# A nanobody against a bacterial PspA-associated domain

The target was a bacterial PspA-associated domain-containing protein, possibly just one domain of it: MIVRIATEGQYKLADEAADRLNKLDNDAVAAAEAGDEPRFLELFAQIISVIRTEGTPLPADELHGSDVIVPPPDTSYEEARHEFTGDGLIPG

The starting binder was a nanobody (VHH): QLQLVESGGGLVQAGGSMRLSCAASGTLSIYVMGWHRQAPGKQRELVAKIDDGIIYYDDSVKGRFTISRDNTKNTVYLQMNSLKVEDTAVYYCAALTYERPSPVYWGQGTQVTVSS

The site combined target strand residues Arg4, Val68 and Ile69 with loop residues Ala6, Thr7 and much of the stretch from Ala60 to Ser66. At the start, the nanobody's second binding loop, CDR2, set two aspartates against target Arg4, which CDR1 also touched. CDR3 and the framework surrounded target Leu63, and CDR3 reached on to Ile69. Residues are numbered sequentially along each chain, not by an antibody scheme.

All structures and binding changes here were computed, not observed. A script chose the mutations, and each step was compared with the best design so far, called the baseline.

## CDR1 and the acidic pair in CDR2

Step 1, Val32Ala, was predicted to weaken binding. Binder Val32 had only grazed target Leu63, yet with alanine the complex could not be modelled reliably. The larger side chain may have supported CDR1 or the edge of the interface, but so faint a contact explained little.

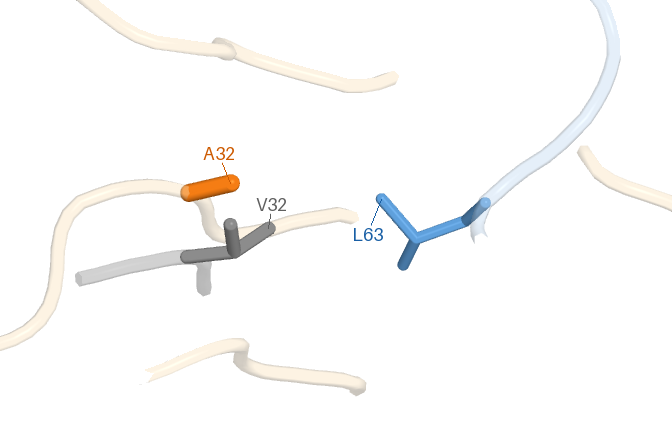
Val32Ala near target Leu63, with the old side chain in gray, the new one in orange and the target's residues in blue. Dashes in these pictures mark polar contacts in a single prediction; the text counts only contacts that most of the models share.

With Asp51Glu in step 2, the modelled complex seemed more loosely bound. Binder Asp51 had formed a salt bridge, a pairing of opposite charges, with target Arg4, and the variant had no dependable placement. Glutamate keeps the charge but adds a methylene group, so reach probably mattered as well as charge.

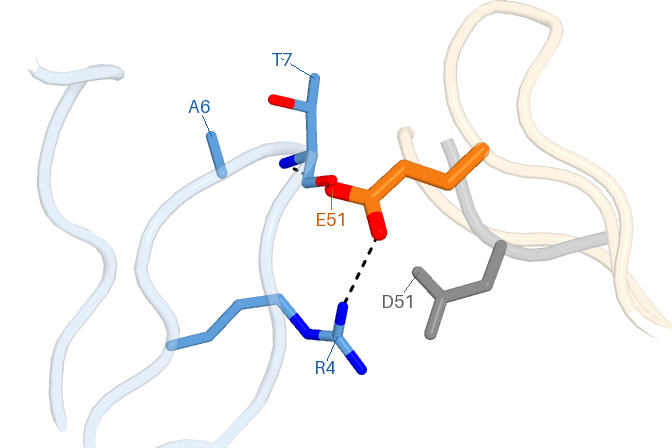
Asp51Glu with target Arg4, Ala6 and Thr7.

Given Asp52Glu+Pro103Asp in step 3, the variant was expected to bind better than the baseline, and it became the new one. Binder Glu52 kept the salt bridge to target Arg4 and added a hydrogen bond to the backbone of target Thr7, plausibly through its longer reach. Binder position 103 made no lasting contact before or after.

Elsewhere, binder Leu46 gained packing against target Glu62 and Leu63, and binder Pro101 gained a backbone hydrogen bond with target Ser66, while binder Arg100 lost its bond to target Leu89. Neither mutation was tried alone, so the credit could not be divided.

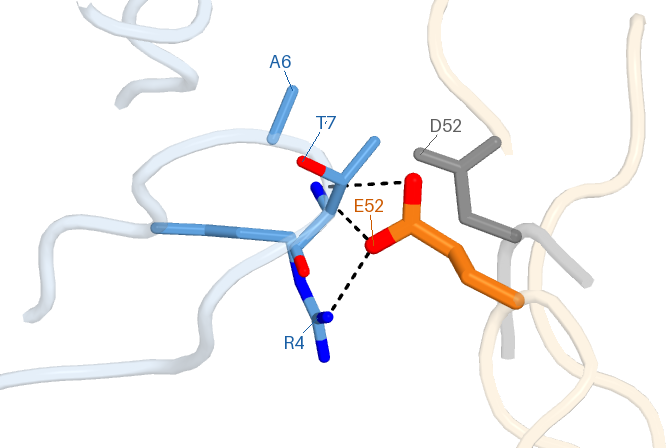
Asp52Glu with target Arg4, Ala6 and Thr7.

## The CDR3 backbone along target Ser66

In step 4, Pro101His+Ser102Glu pushed predicted binding sharply downward. Both original binder residues had made backbone-to-backbone hydrogen bonds with target Ser66, and the proline had also rested on target Ile69. No trustworthy arrangement emerged for the variant. Lost nonpolar packing or a new acid near target Asp67 could each have contributed.

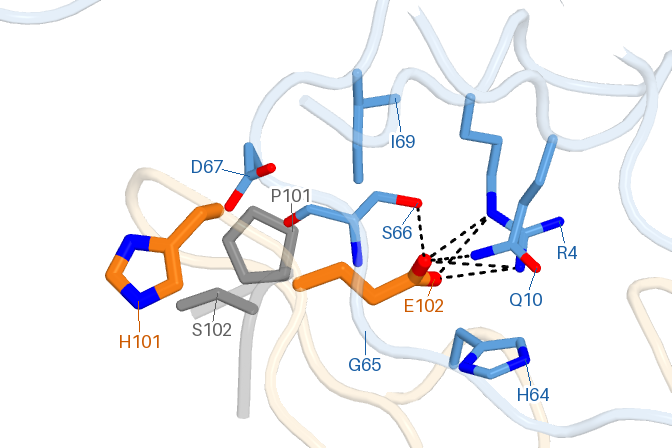
Pro101His+Ser102Glu with nearby target residues, including Ser66, Asp67 and Ile69.

## Around target Arg4 and Thr7

Step 5, Glu52Leu, was predicted to weaken binding. Binder Leu52 lay against target Thr7, but could make neither glutamate's hydrogen bond to that residue's backbone nor its salt bridge to target Arg4. Nonpolar contact was apparently a poor trade for those polar interactions.

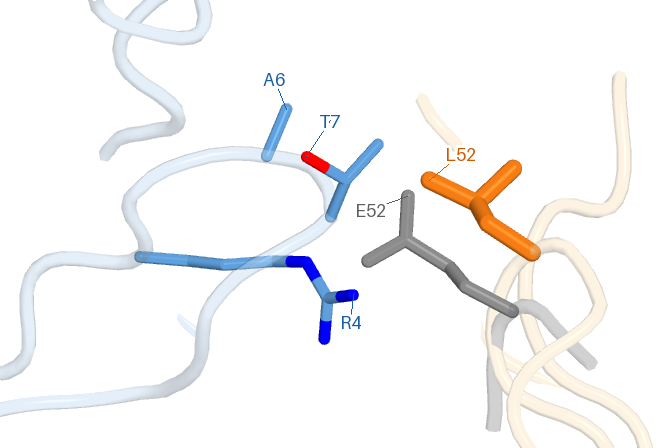
Glu52Leu with target Arg4, Ala6 and Thr7.

With Tyr31Leu in step 6, the modelled complex seemed more tightly bound, and the mutation joined the baseline. Binder Tyr31 had packed against target Arg4 and Ile69, whereas leucine only brushed them. The contacts did not explain the gain, though a smaller side chain may have eased crowding.

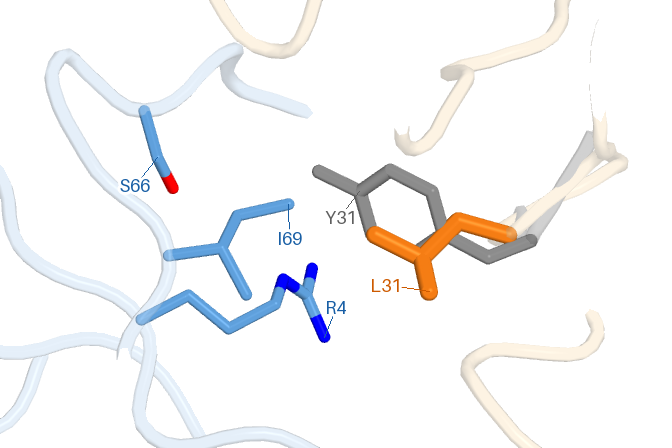
Tyr31Leu with target Arg4, Ser66 and Ile69.

Given Asp51Trp in step 7, binding was expected to fall far short of the baseline. The binder gave up an acid that had paired with target Arg4, and it could no longer be placed with confidence. A bulky, neutral ring presumably fitted badly where even glutamate had been unfavorable.

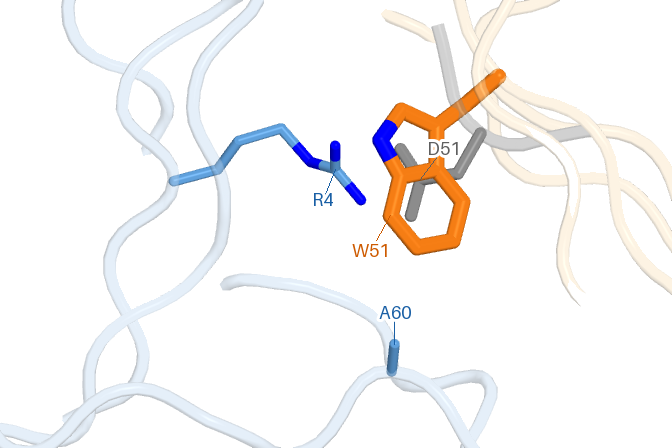
Asp51Trp laid onto the earlier design's pose, with target Arg4 and Ala60.

In step 8, Glu52Asp+Ser102Arg moved computed binding downward. Binder Asp52 still hydrogen-bonded to target Thr7 and packed against it, but lost the salt bridge to target Arg4 and the contact with Ala6. Binder Arg102 kept the backbone bond to target Ser66 and added a salt bridge to Asp67. The new charge pair may not have repaid the old one, although the two mutations were not separated.

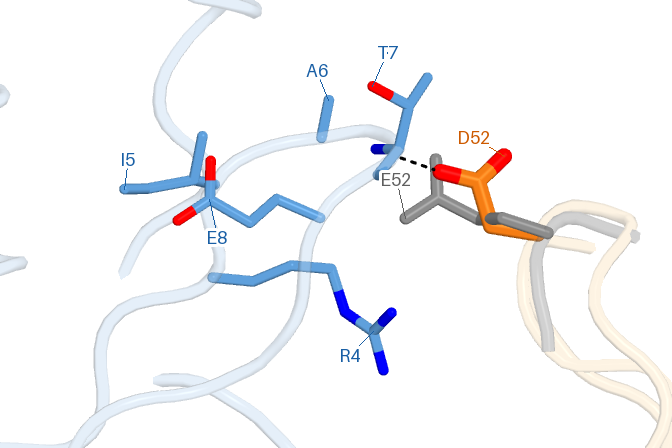
Glu52Asp with target residues Arg4 through Glu8.

## CDR3 and the surface around target Ile69

Step 9, Thr97Val, was predicted to loosen binding. Either side chain only skimmed target Ile69, but neighboring contacts shifted. Binder Tyr98 and Arg100 gained contacts with target Glu83, and the arginine also bonded to the backbone of target Ile69, while binder Pro101 lost its hold on target Ser66 and Ile69. Threonine's hydroxyl may have helped maintain a more useful loop shape.

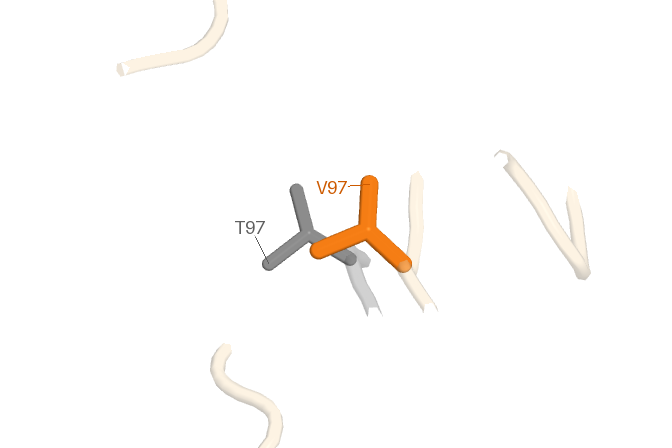
Thr97Val, with no target residue close enough to be drawn.

With Tyr98Leu+Ser102Asn in step 10, the modelled complex seemed about as tightly bound, and the baseline stood. Binder Tyr98 had packed against target Ile69 and hydrogen-bonded to Glu83, while leucine kept only a light touch on Ile69. Binder Asn102 preserved the bond to target Ser66, which used only backbone atoms. Either the tyrosine's contacts were worth little or the two mutations offset each other.

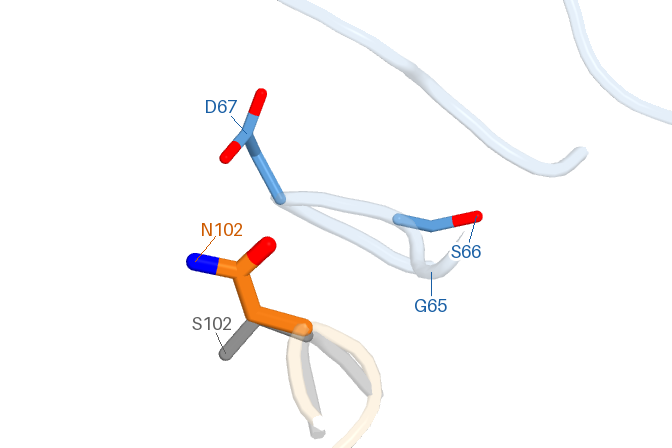
Ser102Asn with target Gly65, Ser66 and Asp67.

Given Val32Tyr+Pro101Leu in step 11, the variant was expected to surpass the baseline in binding, and both mutations were carried forward. Binder Tyr32 packed against target Leu63, as valine had in the baseline. Binder Leu101 retained proline's backbone bond to target Ser66 and its packing against Ser66 and Ile69, and also reached Val68.

Binder Trp106 now met target Leu63, and binder Glu52 and Ile54 settled against target Thr7, while some contacts with target Ala60 and Glu62 disappeared. Fuller coverage of nonpolar surface was a plausible reason for the gain, though this step could not assign it to either mutation.

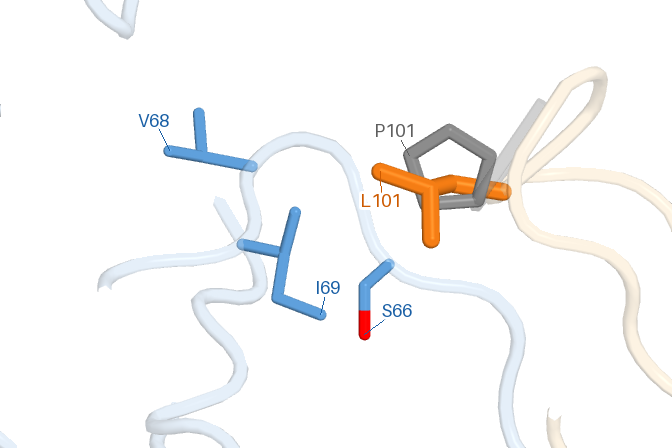
Pro101Leu with target Ser66, Val68 and Ile69.

## Target Arg4 and the loop around Leu63

In step 12, Leu31Tyr+Val104Tyr drove predicted binding steeply downward. Binder Leu31 had rested against target Arg4, and binder Val104 against target Leu63, but the variant yielded no reliable complex. Earlier designs had accommodated Tyr31, which cast suspicion on crowding at binder position 104 or between the adjacent CDR1 tyrosines.

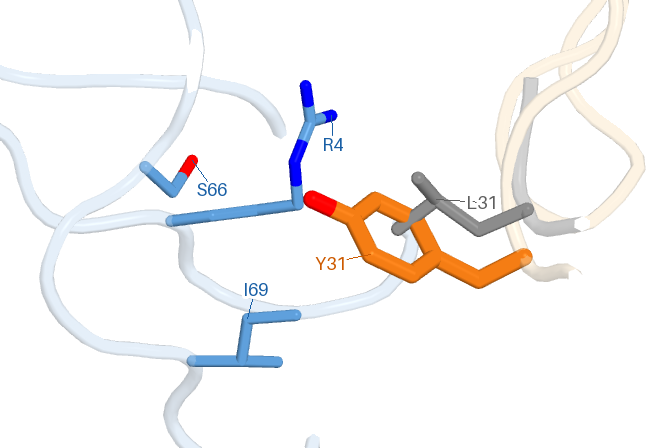
Leu31Tyr with target Arg4, Ser66 and Ile69.

Step 13, Leu31Gly+Lys49Met, was predicted to weaken binding greatly. Glycine removed the side chain that had touched target Arg4, and methionine lacked the amino group with which lysine could bond to the backbone of target Ala60. The variant's position was uncertain, so either loss, or a floppier CDR1, might have been responsible.

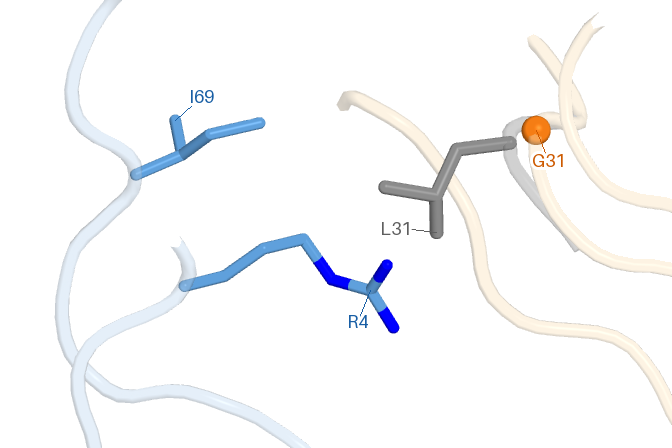
Leu31Gly laid onto the earlier design's pose, with target Arg4 and Ile69.

With Leu96Glu in step 14, the computed complex seemed far more loosely bound. Binder Leu96 had belonged to the cluster around target Leu63, and the variant found no convincing fit. Burying a carboxylate strips away its water, a cost that a leucine neighbor was unlikely to repay.

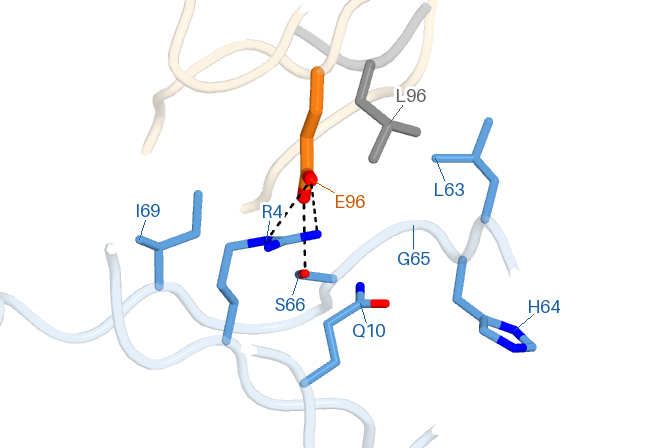
Leu96Glu with nearby target residues, including Leu63, His64 and Gly65.

Given Asp51Glu+Tyr98Ala in step 15, the variant was expected to bind much more weakly than the baseline. The mutations lengthened the acid paired with target Arg4 and removed the ring lying on target Ile69, and no clear binding geometry remained. Asp51Glu alone had been unfavorable in the starting design, so it probably contributed, while alanine's share was unknown.

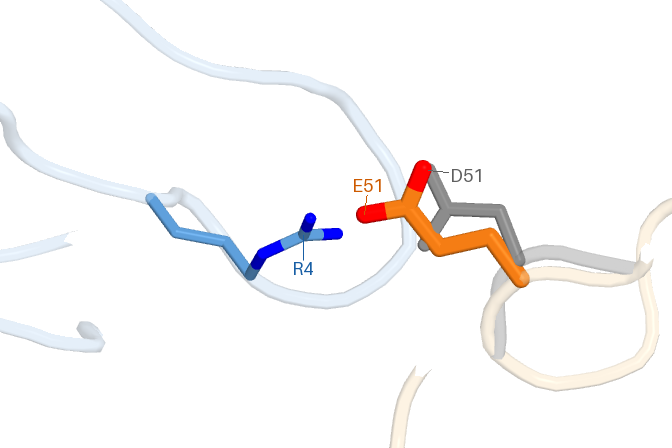
Asp51Glu laid onto the earlier design's pose, with target Arg4.

## Binder position 101 and target Ser66 to Ile69

In step 16, Lys49Gln+Leu101Asp sent predicted binding far downward. Binder Gln49 preserved the hydrogen bond to target Ala60. Binder Asp101 kept the backbone bond to target Ser66, but lost leucine's packing against Ser66, Val68 and Ile69 and brought a negative charge close to target Asp67.

Binder Ile54 and Tyr98 also let go of target Thr7 and Ile69, respectively, while binder Arg100 picked up target Gly88 and Pro91. Repulsion and lost packing were likely causes, although a cost from the glutamine could not be excluded.

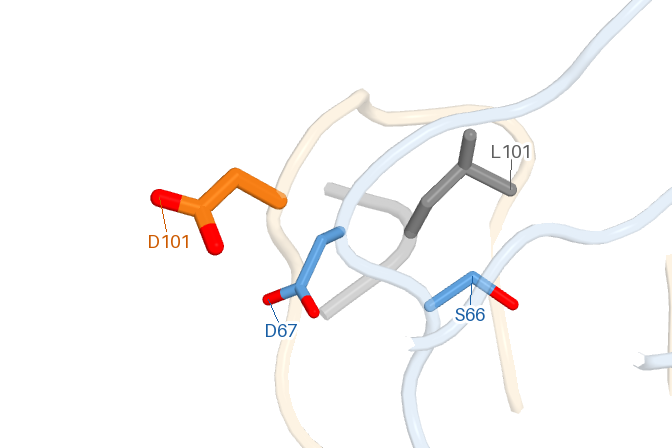
Leu101Asp with target Ser66 and Asp67, the old binder laid onto the new pose.

Step 17, Leu101Val, was predicted to weaken binding severely. Binder Val101 still bonded to and packed against target Ser66 but no longer reached Val68 or Ile69, and binder Ile54 lost contact with target Thr7. This single mutation suggested that being nonpolar was not enough here, and that leucine's length and shape mattered.

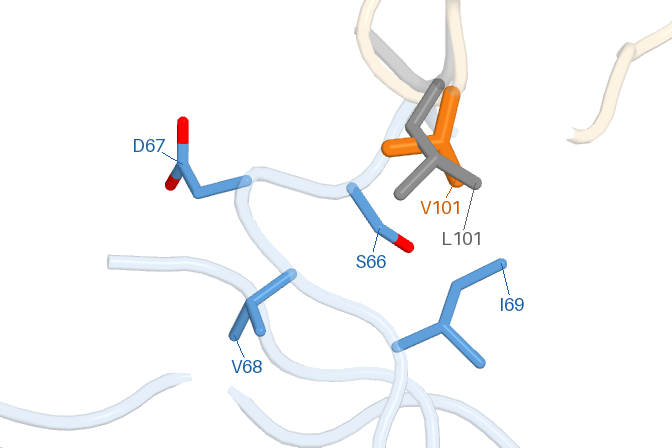
Leu101Val with target Ser66, Asp67, Val68 and Ile69.

## What this target wants from a binder

The best design came from step 11 and carried Tyr31Leu+Val32Tyr+Asp52Glu+Pro101Leu+Pro103Asp. It was predicted to bind far better than the start, with a confidently modelled interface.

Its sequence was: QLQLVESGGGLVQAGGSMRLSCAASGTLSILYMGWHRQAPGKQRELVAKIDEGIIYYDDSVKGRFTISRDNTKNTVYLQMNSLKVEDTAVYYCAALTYERLSDVYWGQGTQVTVSS

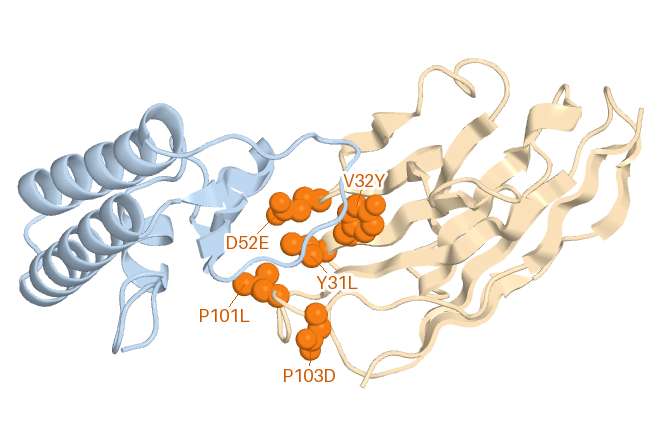
The whole final complex, with the target in pale blue, the binder in pale orange and side chains that differ from the start as orange spheres.

The predictions favored two binder acids facing target Arg4, each of a particular length: a short aspartate at 51 and a longer glutamate at 52, which also bonded to the backbone of target Thr7. Nearby, at binder position 31, they preferred leucine to tyrosine.

Around target Leu63, they favored a largely nonpolar and aromatic cradle of binder Leu96, Val104, Tyr32, His36 and Trp106. Along target Ser66, they favored backbone pairing through binder positions 101 and 102, with a leucine at 101 to reach target Val68 and Ile69, and with threonine kept at binder position 97.

They argued against extra length or bulk at binder position 51, a nonpolar residue at 52, an acid at 96, and trimming 32 to alanine or 101 to valine. Less directly, paired mutations warned against acids near target Asp67 and a large ring at binder position 104. Even conservative swaps lowered predicted binding, so each side chain needed suitable reach as well as suitable chemistry.